Design of a minibinder against a DUF1007 family protein

The target is a DUF1007 family protein from a Spirochaetales bacterium, possibly a single domain of it. Its site combines exposed strands and adjoining loops with a hydrophobic helix near the N-terminus. The binder has 65 residues.

Target sequence: MLAFLLLAFVAQVAWAHPHIWISSKAEVVVKHGTVEGFWATWTFDEMFSTVVTAFPHGADGRFSPQTIHAIRTQDFDNLGNYHYFCWVYWNGARLFPTSVSHFETWLVAGGSKAVYRFFVPIHRRIHPGDELTLAMYDDSYYTQILWAKHQPLTGADGAVVRFRPNPGRAYYGGFVIPVEAHLIWEKAP

Starting binder: VTVEVFVKNDSKDPDDWTEKAVTEDGGDYTVDLSDLEKGEDYTFAIKFESDDTMAQYFLVYVTIA

Modelled complex:
Amino acid sequence: MLAFLLLAFVAQVAWAHPHIWISSKAEVVVKHGTVEGFWATWTFDEMFSTVVTAFPHGADGRFSPQTIHAIRTQDFDNLGNYHYFCWVYWNGARLFPTSVSHFETWLVAGGSKAVYRFFVPIHRRIHPGDELTLAMYDDSYYTQILWAKHQPLTGADGAVVRFRPNPGRAYYGGFVIPVEAHLIWEKAP
Amino acid sequence: VTVEVFVKNDSKDPDDWTEKAVTEDGGDYTVDLSDLEKGEDYTFAIKFESDDTMAQYFLVYVTIA
């Protein structure tokens, strides 16, 4: 209820509103002094989730491997054309994820919300002062993606983590500001 | 839900953000623009924050007629 009022007000101001809402989290994987990549976890709003709940599932909210494959191929794989809405920078230089791996999906909240989880490879050796910047957004604003308030980012061993809005990367005609996760390694882990 | 509004005068003080008071009534949020100068360009930053996610930020560009 409250989130719809917020989005409706914003849509009136911006002349548009998103059709899909995602709460996002990231788990960064650091092994042997290397950023291997990160796990993205997307929790969809209840209205969009009906697209996923229409697939056969158990009472525990789990899908068969065959059903996960169908969801991936029908609803997820085409996002590769948009780099899976992942905006990744290493020391200010943009990386372009062309493939992701280990796509998983299940239902939570008593079966009312769908979750996607997938791994985004980075493969960058960490040196002192290195910075990873992560943001997740659809620059067409058809899908709104916001960082979860609780534990939005985990697993960033040795990094100082800051979340910052970046007006310099405003999207959707310059009206929408992404919030970026900035991870800085002061020492090599 | 919280709504905060900030404004800067792009014609005169493009680095000087000031907060505008926001009035809420019946789900509508309004800001009084009567103190803004005609013919000048302004940028508004609007911050929306709920309990579930981090804030969403928007920019709105306005010229006062």
């Amino acid at each position: 209820m409250l989130a719809f009022l917020l989005l409706a007000f914003v849509a009136q101001v911006a002349w548009a509103h998103p059709h899909i809402w995602i709460s996002s989290k990231a788990e960064v994987v650091v092994k042997h002094g290397t950023v291997e990549g990160f796990w993205a976890t997307w929790t969809f709003d209840e209205m969009f989730s009906t697209v996923v709940t229409a697939f056969p599932h158990g009472a525990d909210g789990r899908f068969s491997p065959q059903t996960i494959h169908a969801i991936r191929t029908q609803d997820f794989d085409n996002l590769g054309n948009y780099h899976y809405f992942c905006w990744v920078y290493w020391n200010g230089a943009r990386l372009f994820p062309t493939s992701v791996s280990h796509f998983e999906t299940w239902l939570v909240a008593g079966g009312s919300k769908a979750v996607y989880r997938f791994f985004v490879p980075i493969h960058r050796r960490i040196h002192p002062g290195d910075e990873l910047t992560l943001a997740m957004y659809d620059d067409s604003y058809y899908t709104q993606i916001l960082w979860a308030k609780h534990q939005p980012l985990t697993g960033a061993d040795g990094a100082v983590v800051r979340f910052r809005p970046n007006p310099g990367r405003a999207y959707y005609g310059g009206f929408v500001i992404p919030v970026e996760a900035h991870l800085i390694w002061e020492k090599a882990p | 839900v919280t709504v905060e509004v900030f404004v800067k005068n792009d014609s005169k003080d493009p680095d000087d953000w000031t907060e505008k008071a926001v009035t809420e009534d019946g789900g509508d949020y309004t800001v009084d623009l009567s103190d803004l100068e005609k013919g000048e360009d302004y940028t508004f930053a609007i911050k929306f924050e709920s309990d579930d996610t981090m804030a969403q930020y928007f920019l709105v560009y306005v010229t006062i007629a």

At the start, binder Asp52, Met54, Tyr57 and Leu59 form backbone hydrogen bonds with target Lys149, Trp147, Ile177 and Phe175, respectively. Binder Glu49 makes a salt bridge with target Lys149, and binder Phe48 rests against target Phe9.

All structures here are modeled, so every effect on binding is a prediction rather than a measurement. Each candidate is built from and compared with the reference, the best design so far. Edited positions are always the binder's, and target residues are marked as such.

1. Met54→Leu/Leu59→Asn. Predicted affinity is higher than for the starting binder, and this becomes the reference. Leu54 keeps methionine's contacts with target Trp147, Pro152 and Phe163 and adds target Lys149. On strand 5, Asn59 preserves the backbone pairing and gains a hydrogen bond to the backbone of target Gly174, a natural partner for an amide. The binder also shifts, gaining contacts with the target helix, so the cause is not isolated.

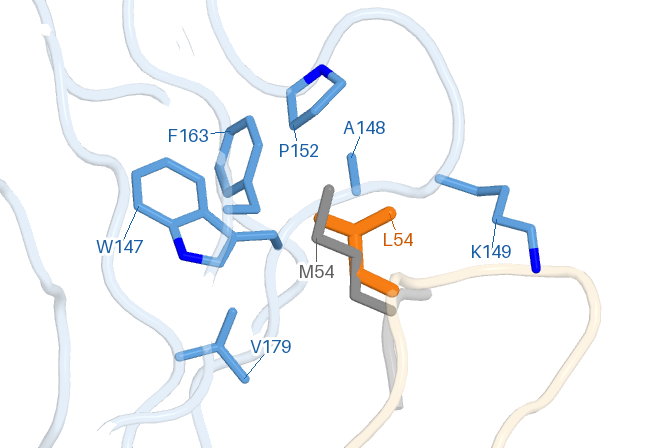
Met54→Leu among target Trp147, Lys149, Pro152 and Phe163, with the old side chain gray, the new one orange and target residues blue. Only one of the repeated predictions is pictured each time, with dashes for its possible hydrogen bonds; the text counts only contacts that most of the models share.

2. Asp52→Phe/Leu54→Phe/Gln56→Met/Val60→Gly. This candidate scores far below the reference. No reliable binding geometry emerges, leaving only the old contacts as clues. Methionine cannot reproduce the hydrogen bonds from Gln56 to target Tyr141 and Gln144, glycine removes a side chain that met target Leu6 and Val10, and Phe54 may fit poorly beside target Trp147.

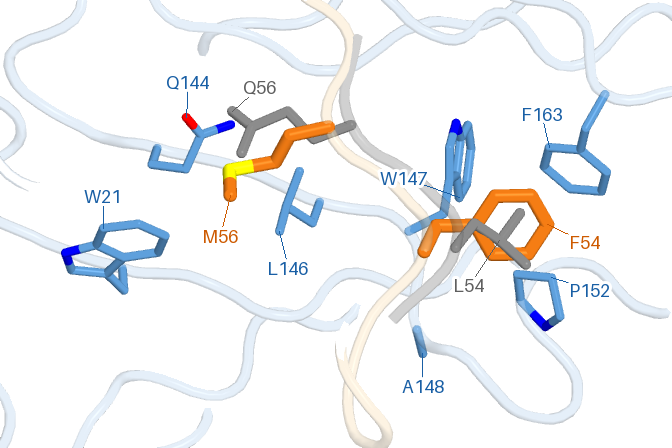
Leu54→Phe/Gln56→Met with target Gln144, Leu146, Trp147 and Phe163.

3. Asp28→Thr/Ala45→Gly/Tyr61→Phe. The calculation favors these edits, and all carry forward. Positions 28 and 45 have no persistent target contact before or after. Without its hydroxyl, residue 61 gives up a hydrogen bond to target Gly174 but stays against it and now meets target Phe175. That aromatic contact may help, although indirect effects of the other edits remain possible.

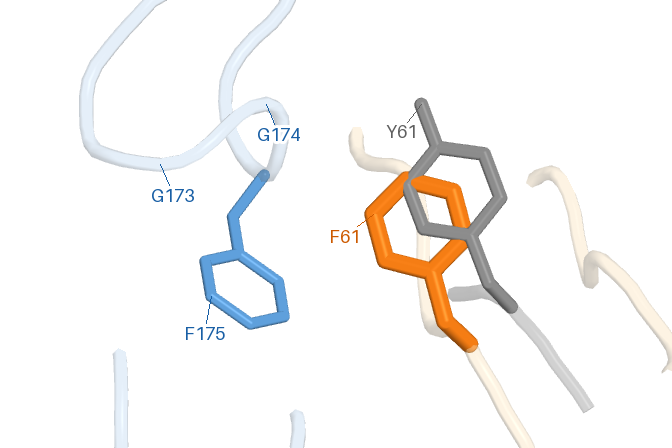
Tyr61→Phe beside target Gly173, Gly174 and Phe175.

4. Glu49→Lys/Leu54→Arg. Predicted affinity is much lower. The complex cannot be modeled with confidence, but charge offers a plausible reason. Glu49 formed a salt bridge with target Lys149, which a lysine would repel. Arginine brings further positive charge to where Leu54 lay against target Trp147, Lys149 and Phe163.

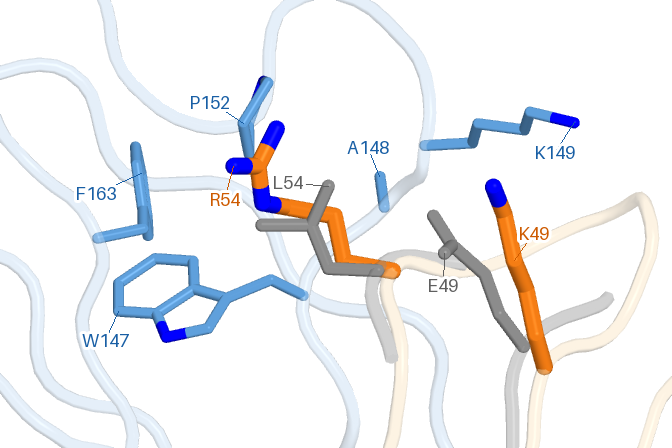
Glu49→Lys/Leu54→Arg with target Trp147, Lys149 and Phe163.

5. Leu54→Tyr/Gln56→Glu/Tyr57→Ile/Val62→Ile. The combination is expected to hurt binding badly, and its placement on the target is uncertain. Isoleucine may not cover target Pro165, Ile177 and Val179 as the Tyr57 ring did. Added bulk at 54 and a charge replacing the Gln56 amide could also cost, whereas Val62 only grazed target Leu6.

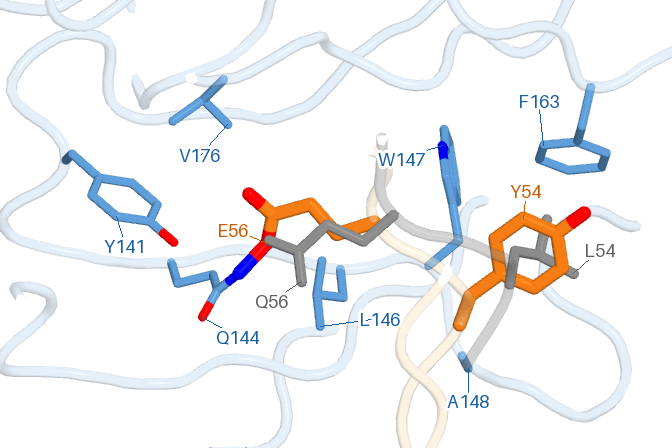
Leu54→Tyr/Gln56→Glu with target Tyr141, Gln144, Trp147 and Phe163.

6. Val31→Ile/Phe44→Tyr/Gln56→Lys. This set is disfavored by the calculation. Lys56 lies against target Tyr141 and Leu146 but lacks glutamine's hydrogen bonds. The binder shifts, and its residues 44 and 60 lose contact with target Leu6, while position 31 stays marginal. Either the polar or the hydrophobic losses could be responsible.

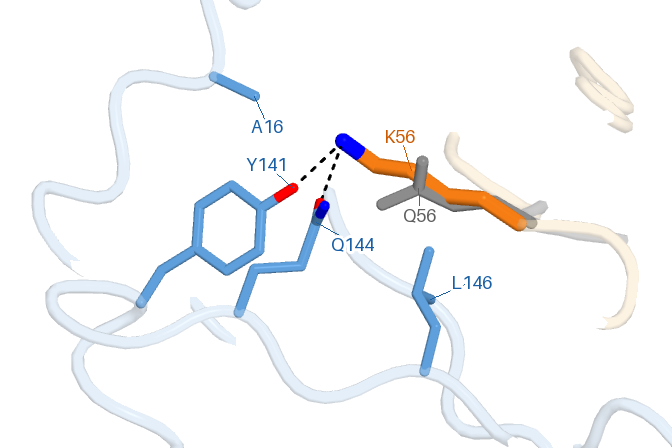
Gln56→Lys near target Tyr141, Gln144 and Leu146.

7. Tyr29→Val/Thr53→Glu/Asn59→Tyr. Predicted affinity is essentially unchanged, and the reference stays. Glu53 gains a hydrogen bond to target Ser23. Tyr59 reaches target Pro167 but forfeits asparagine's bond to target Gly174, and Val29 loses the contact with target Leu7. In the shifted complex, gains and losses may cancel.

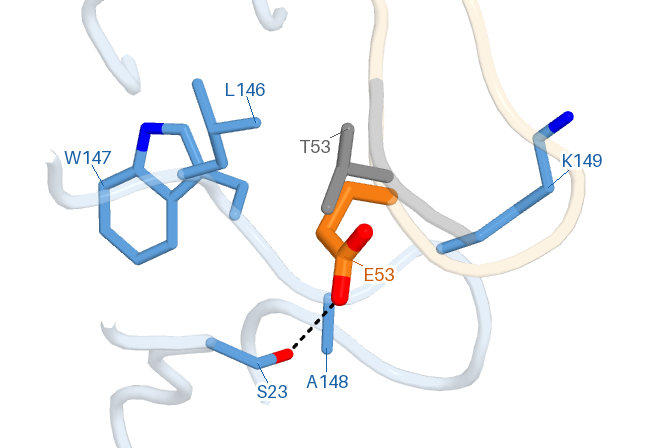
Thr53→Glu near target Ser23, Leu146 and Trp147.

8. Ile46→Ala/Ala55→Ile/Phe61→Tyr. The result falls far below the reference, with no dependable bound structure. Alanine trims a strand 4 side chain that touched target Leu6 and Val10, and Ile55 may crowd the loop near target Val179. Tyr61 was present in earlier references, so it seems unlikely to explain the drop alone.

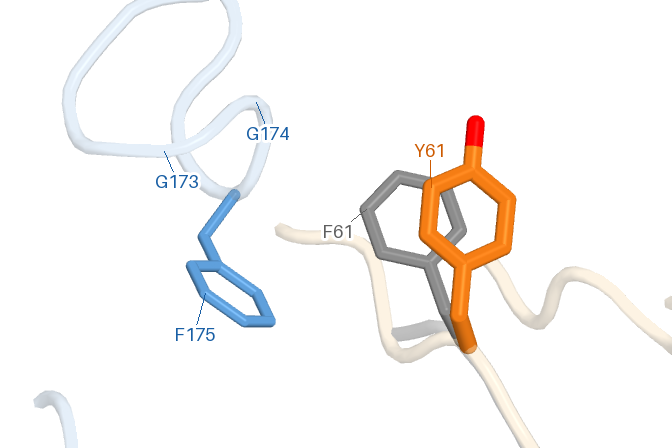
Phe61→Tyr laid onto the earlier design's pose, beside target Gly173, Gly174 and Phe175.

9. Leu33→Phe/Ile46→Leu/Asp51→Asn/Leu54→Val. The calculation strongly disfavors this candidate. Val54 still pairs with target Trp147 but no longer reaches target Lys149 or Phe163, suggesting that it is too short. Residue 46 exchanges target Leu6 and Val10 for target Leu7, and binder Phe44 and Val60 also leave target Leu6. Contacts at 33 and 51 are unchanged.

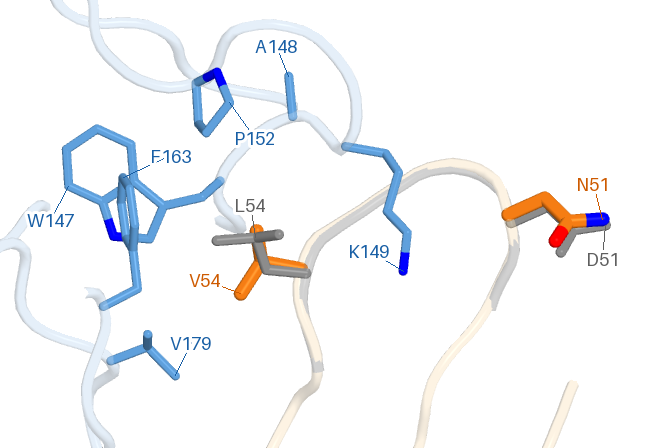
Asp51→Asn/Leu54→Val with target Trp147, Lys149 and Phe163.

10. Val5→Thr/Asp51→Tyr/Phe58→Trp. Predicted affinity is lower. Trp58 stays on target Val176 and gains a hydrogen bond to target Tyr141, but binder Gln56 loses its own bond to that tyrosine. The binder moves, perhaps to accommodate the larger ring, and sheds contacts with target Leu6. Positions 5 and 51 have little contact either way.

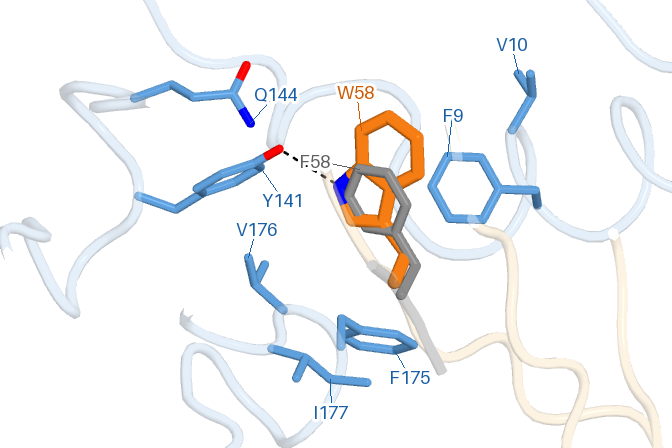
Phe58→Trp among target Tyr141, Gln144 and Val176.

11. Thr53→Tyr/Phe61→Val. This pair scores level with the reference and is not kept. Tyr53 trades contact with target Trp147 for target Ser23. The smaller Val61 lets go of target Gly174 and Phe175, but the binder shifts and its Phe58 meets target Phe175 instead, which may compensate. The Glu49 salt bridge also disappears.

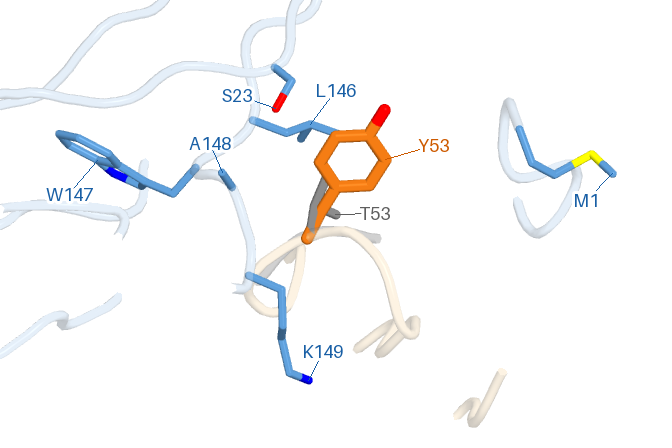
Thr53→Tyr near target Ser23, Leu146 and Trp147.

12. Leu33→Gln/Thr53→Asn/Leu54→Tyr. These edits are expected to hurt greatly. Yet Tyr54 touches more of the target than leucine did, and Asn53 hydrogen-bonds to target Ser23. Gln33 loosens its contact with target Ala3, Gln56 loses its bond to target Tyr141, and Val60 leaves target Phe9. The contacts do not readily explain so large a drop.

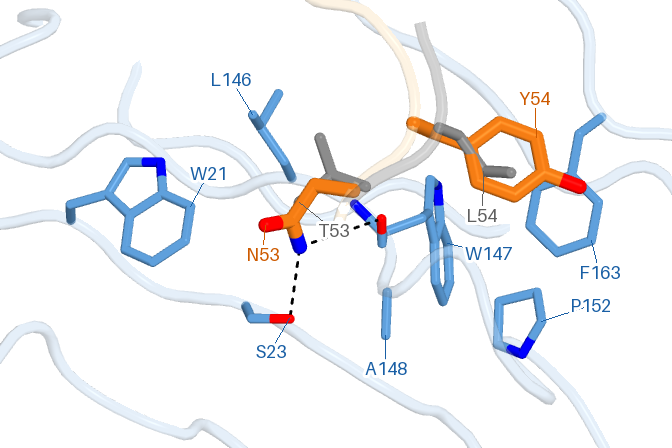
Thr53→Asn/Leu54→Tyr with target Trp21, Ser23, Trp147 and Phe163.

13. Leu33→Gln/Leu54→Tyr/Phe61→Ile. Predicted affinity is again much lower, and this time the binder has no trustworthy placement. Losing the ring at 61 was tolerated in candidate 11, which points toward the other edits. Tyr54 recurs from candidates 5 and 12, suggesting a poor fit against target Trp147 and Phe163, though Gln33 may contribute.

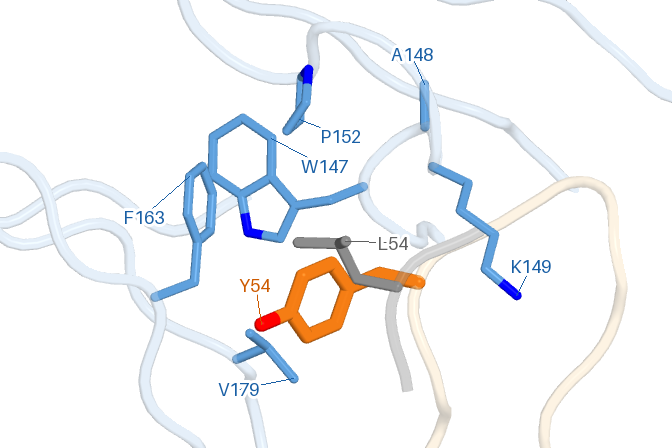
Leu54→Tyr among target Trp147, Pro152 and Phe163.

14. Tyr29→Leu/Leu33→Ile. The calculation shows no clear preference, so the reference stands. Both residues keep their partners and add backbone hydrogen bonds, Leu29 with target Leu7 and Ile33 with target Ala3. Ile33 also meets target Phe4 and Leu5. Binder Val60, however, loses target Leu6 and Phe9, so contact along the helix may simply be redistributed.

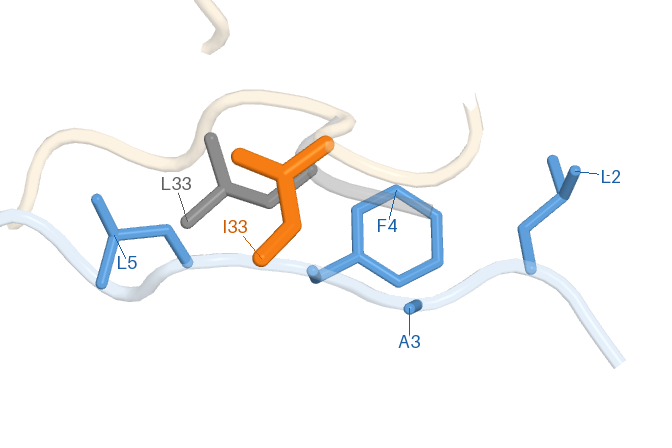
Leu33→Ile beside target Ala3, Phe4 and Leu5.

15. Thr53→His/Phe58→Tyr. This candidate scores above the reference and replaces it. His53 retains contact with target Leu146 and Trp147 while reaching target Ser23 with a hydrogen bond. Tyr58 remains on target Val176 and bonds to target Gln144. Both add a polar interaction while keeping their packing, which plausibly outweighs losses such as the bond from Gln56 to target Tyr141.

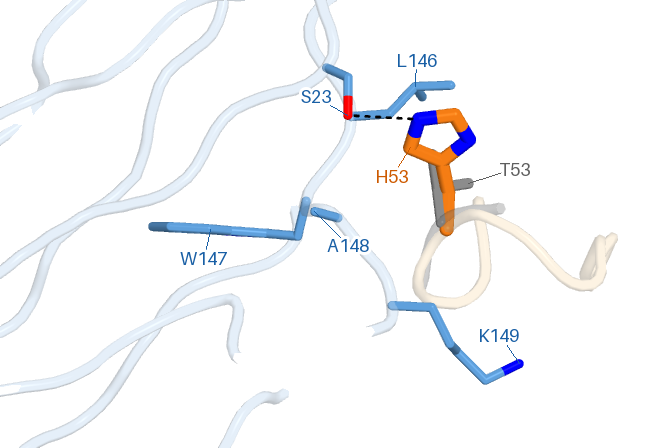
Thr53→His near target Ser23, Leu146 and Trp147.

16. Thr30→Ser/Leu33→Thr/Phe48→Val/Ala55→Asp. The set is expected to help and becomes the reference. The contacts do not show why. Ser30 and Thr33 lose touch with target Ala3 and Phe4, position 48 has no lasting contact either way, and Asp55 brushes target Val179 as alanine did. Even the salt bridge from Glu49 to target Lys149 is lost.

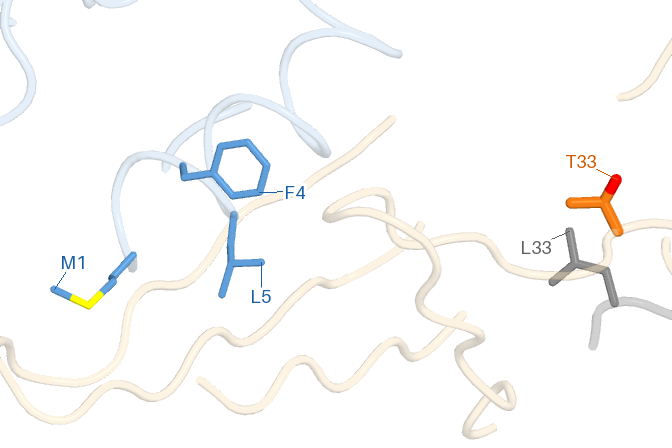
Leu33→Thr with target Met1, Phe4 and Leu5.

17. Thr28→Leu/Val48→Gln/Tyr58→Leu/Asn59→Asp. Predicted affinity is sharply lower. Leu58 loses tyrosine's hydrogen bond to target Gln144 and its contact with target Phe175. Asp59 keeps the backbone pairing but loses the bond to target Gly174, probably because a carboxylate cannot donate a hydrogen bond. Leu28 gains target Ala8 and Gln56 regains hydrogen bonds, without rescuing the candidate.

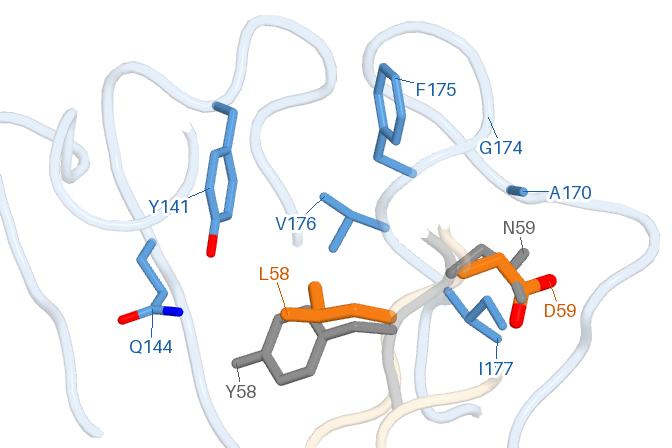
Tyr58→Leu/Asn59→Asp with target Gln144, Gly174, Phe175 and Val176.

18. Tyr29→Trp/Tyr57→Phe/Phe61→His. This candidate scores about the same as the reference and is not adopted. Phe57 preserves the contacts with target Pro165, Ile177 and Val179, suggesting that the hydroxyl is dispensable. Trp29 and His61 only skim the target, and binder Asn59 loses its bond to target Gly174, so that bond alone may not explain candidate 17.

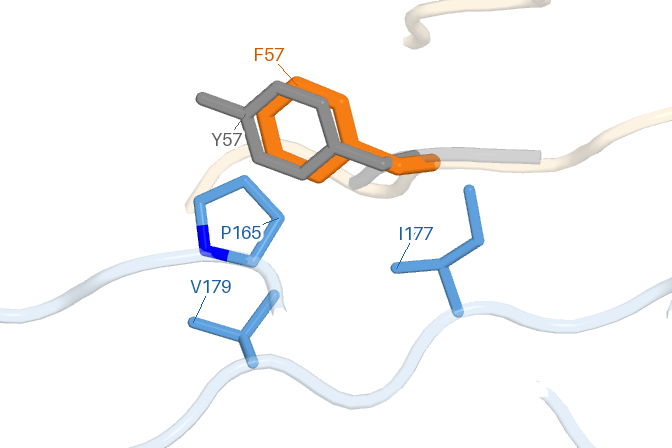
Tyr57→Phe against target Pro165, Ile177 and Val179.

The best design is candidate 16, which also carries the edits of candidates 1, 3 and 15. Its predicted affinity is much higher than the starting binder's, and its interface is modeled with confidence.

Final binder: VTVEVFVKNDSKDPDDWTEKAVTEDGGTYSVDTSDLEKGEDYTFGIKVESDDHLDQYYNVFVTIA

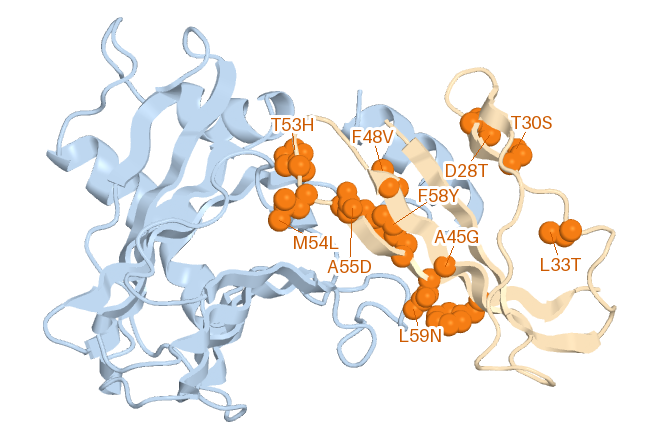
The final complex, with the target pale blue, the binder pale orange and side chains that differ from the start as orange spheres.

The predictions favor a binder whose residues 52 to 59 pair through their backbone with target Lys149, Trp147, Ile177 and Phe175. Because edits always came in groups, side-chain preferences are inferences. The clearest is leucine at 54, against target Trp147, Pro152 and Phe163. Methionine also fits there, but every candidate with valine, arginine or an aromatic residue scores far lower.

Around that anchor, the calculation favors histidine at 53 for target Ser23, neutral glutamine at 56 beside target Leu146, and an aromatic ring at 57 over target Pro165, Ile177 and Val179. It also favors tyrosine at 58 for target Gln144 and asparagine at 59 for the backbone of target Gly174. Phenylalanine suits 61, although valine and histidine appear tolerated.

The predictions argue against a charge at 56, tryptophan or leucine at 58, aspartate at 59, and positive charges facing target Lys149. Extra contacts with the target's N-terminal helix bring no consistent predicted benefit.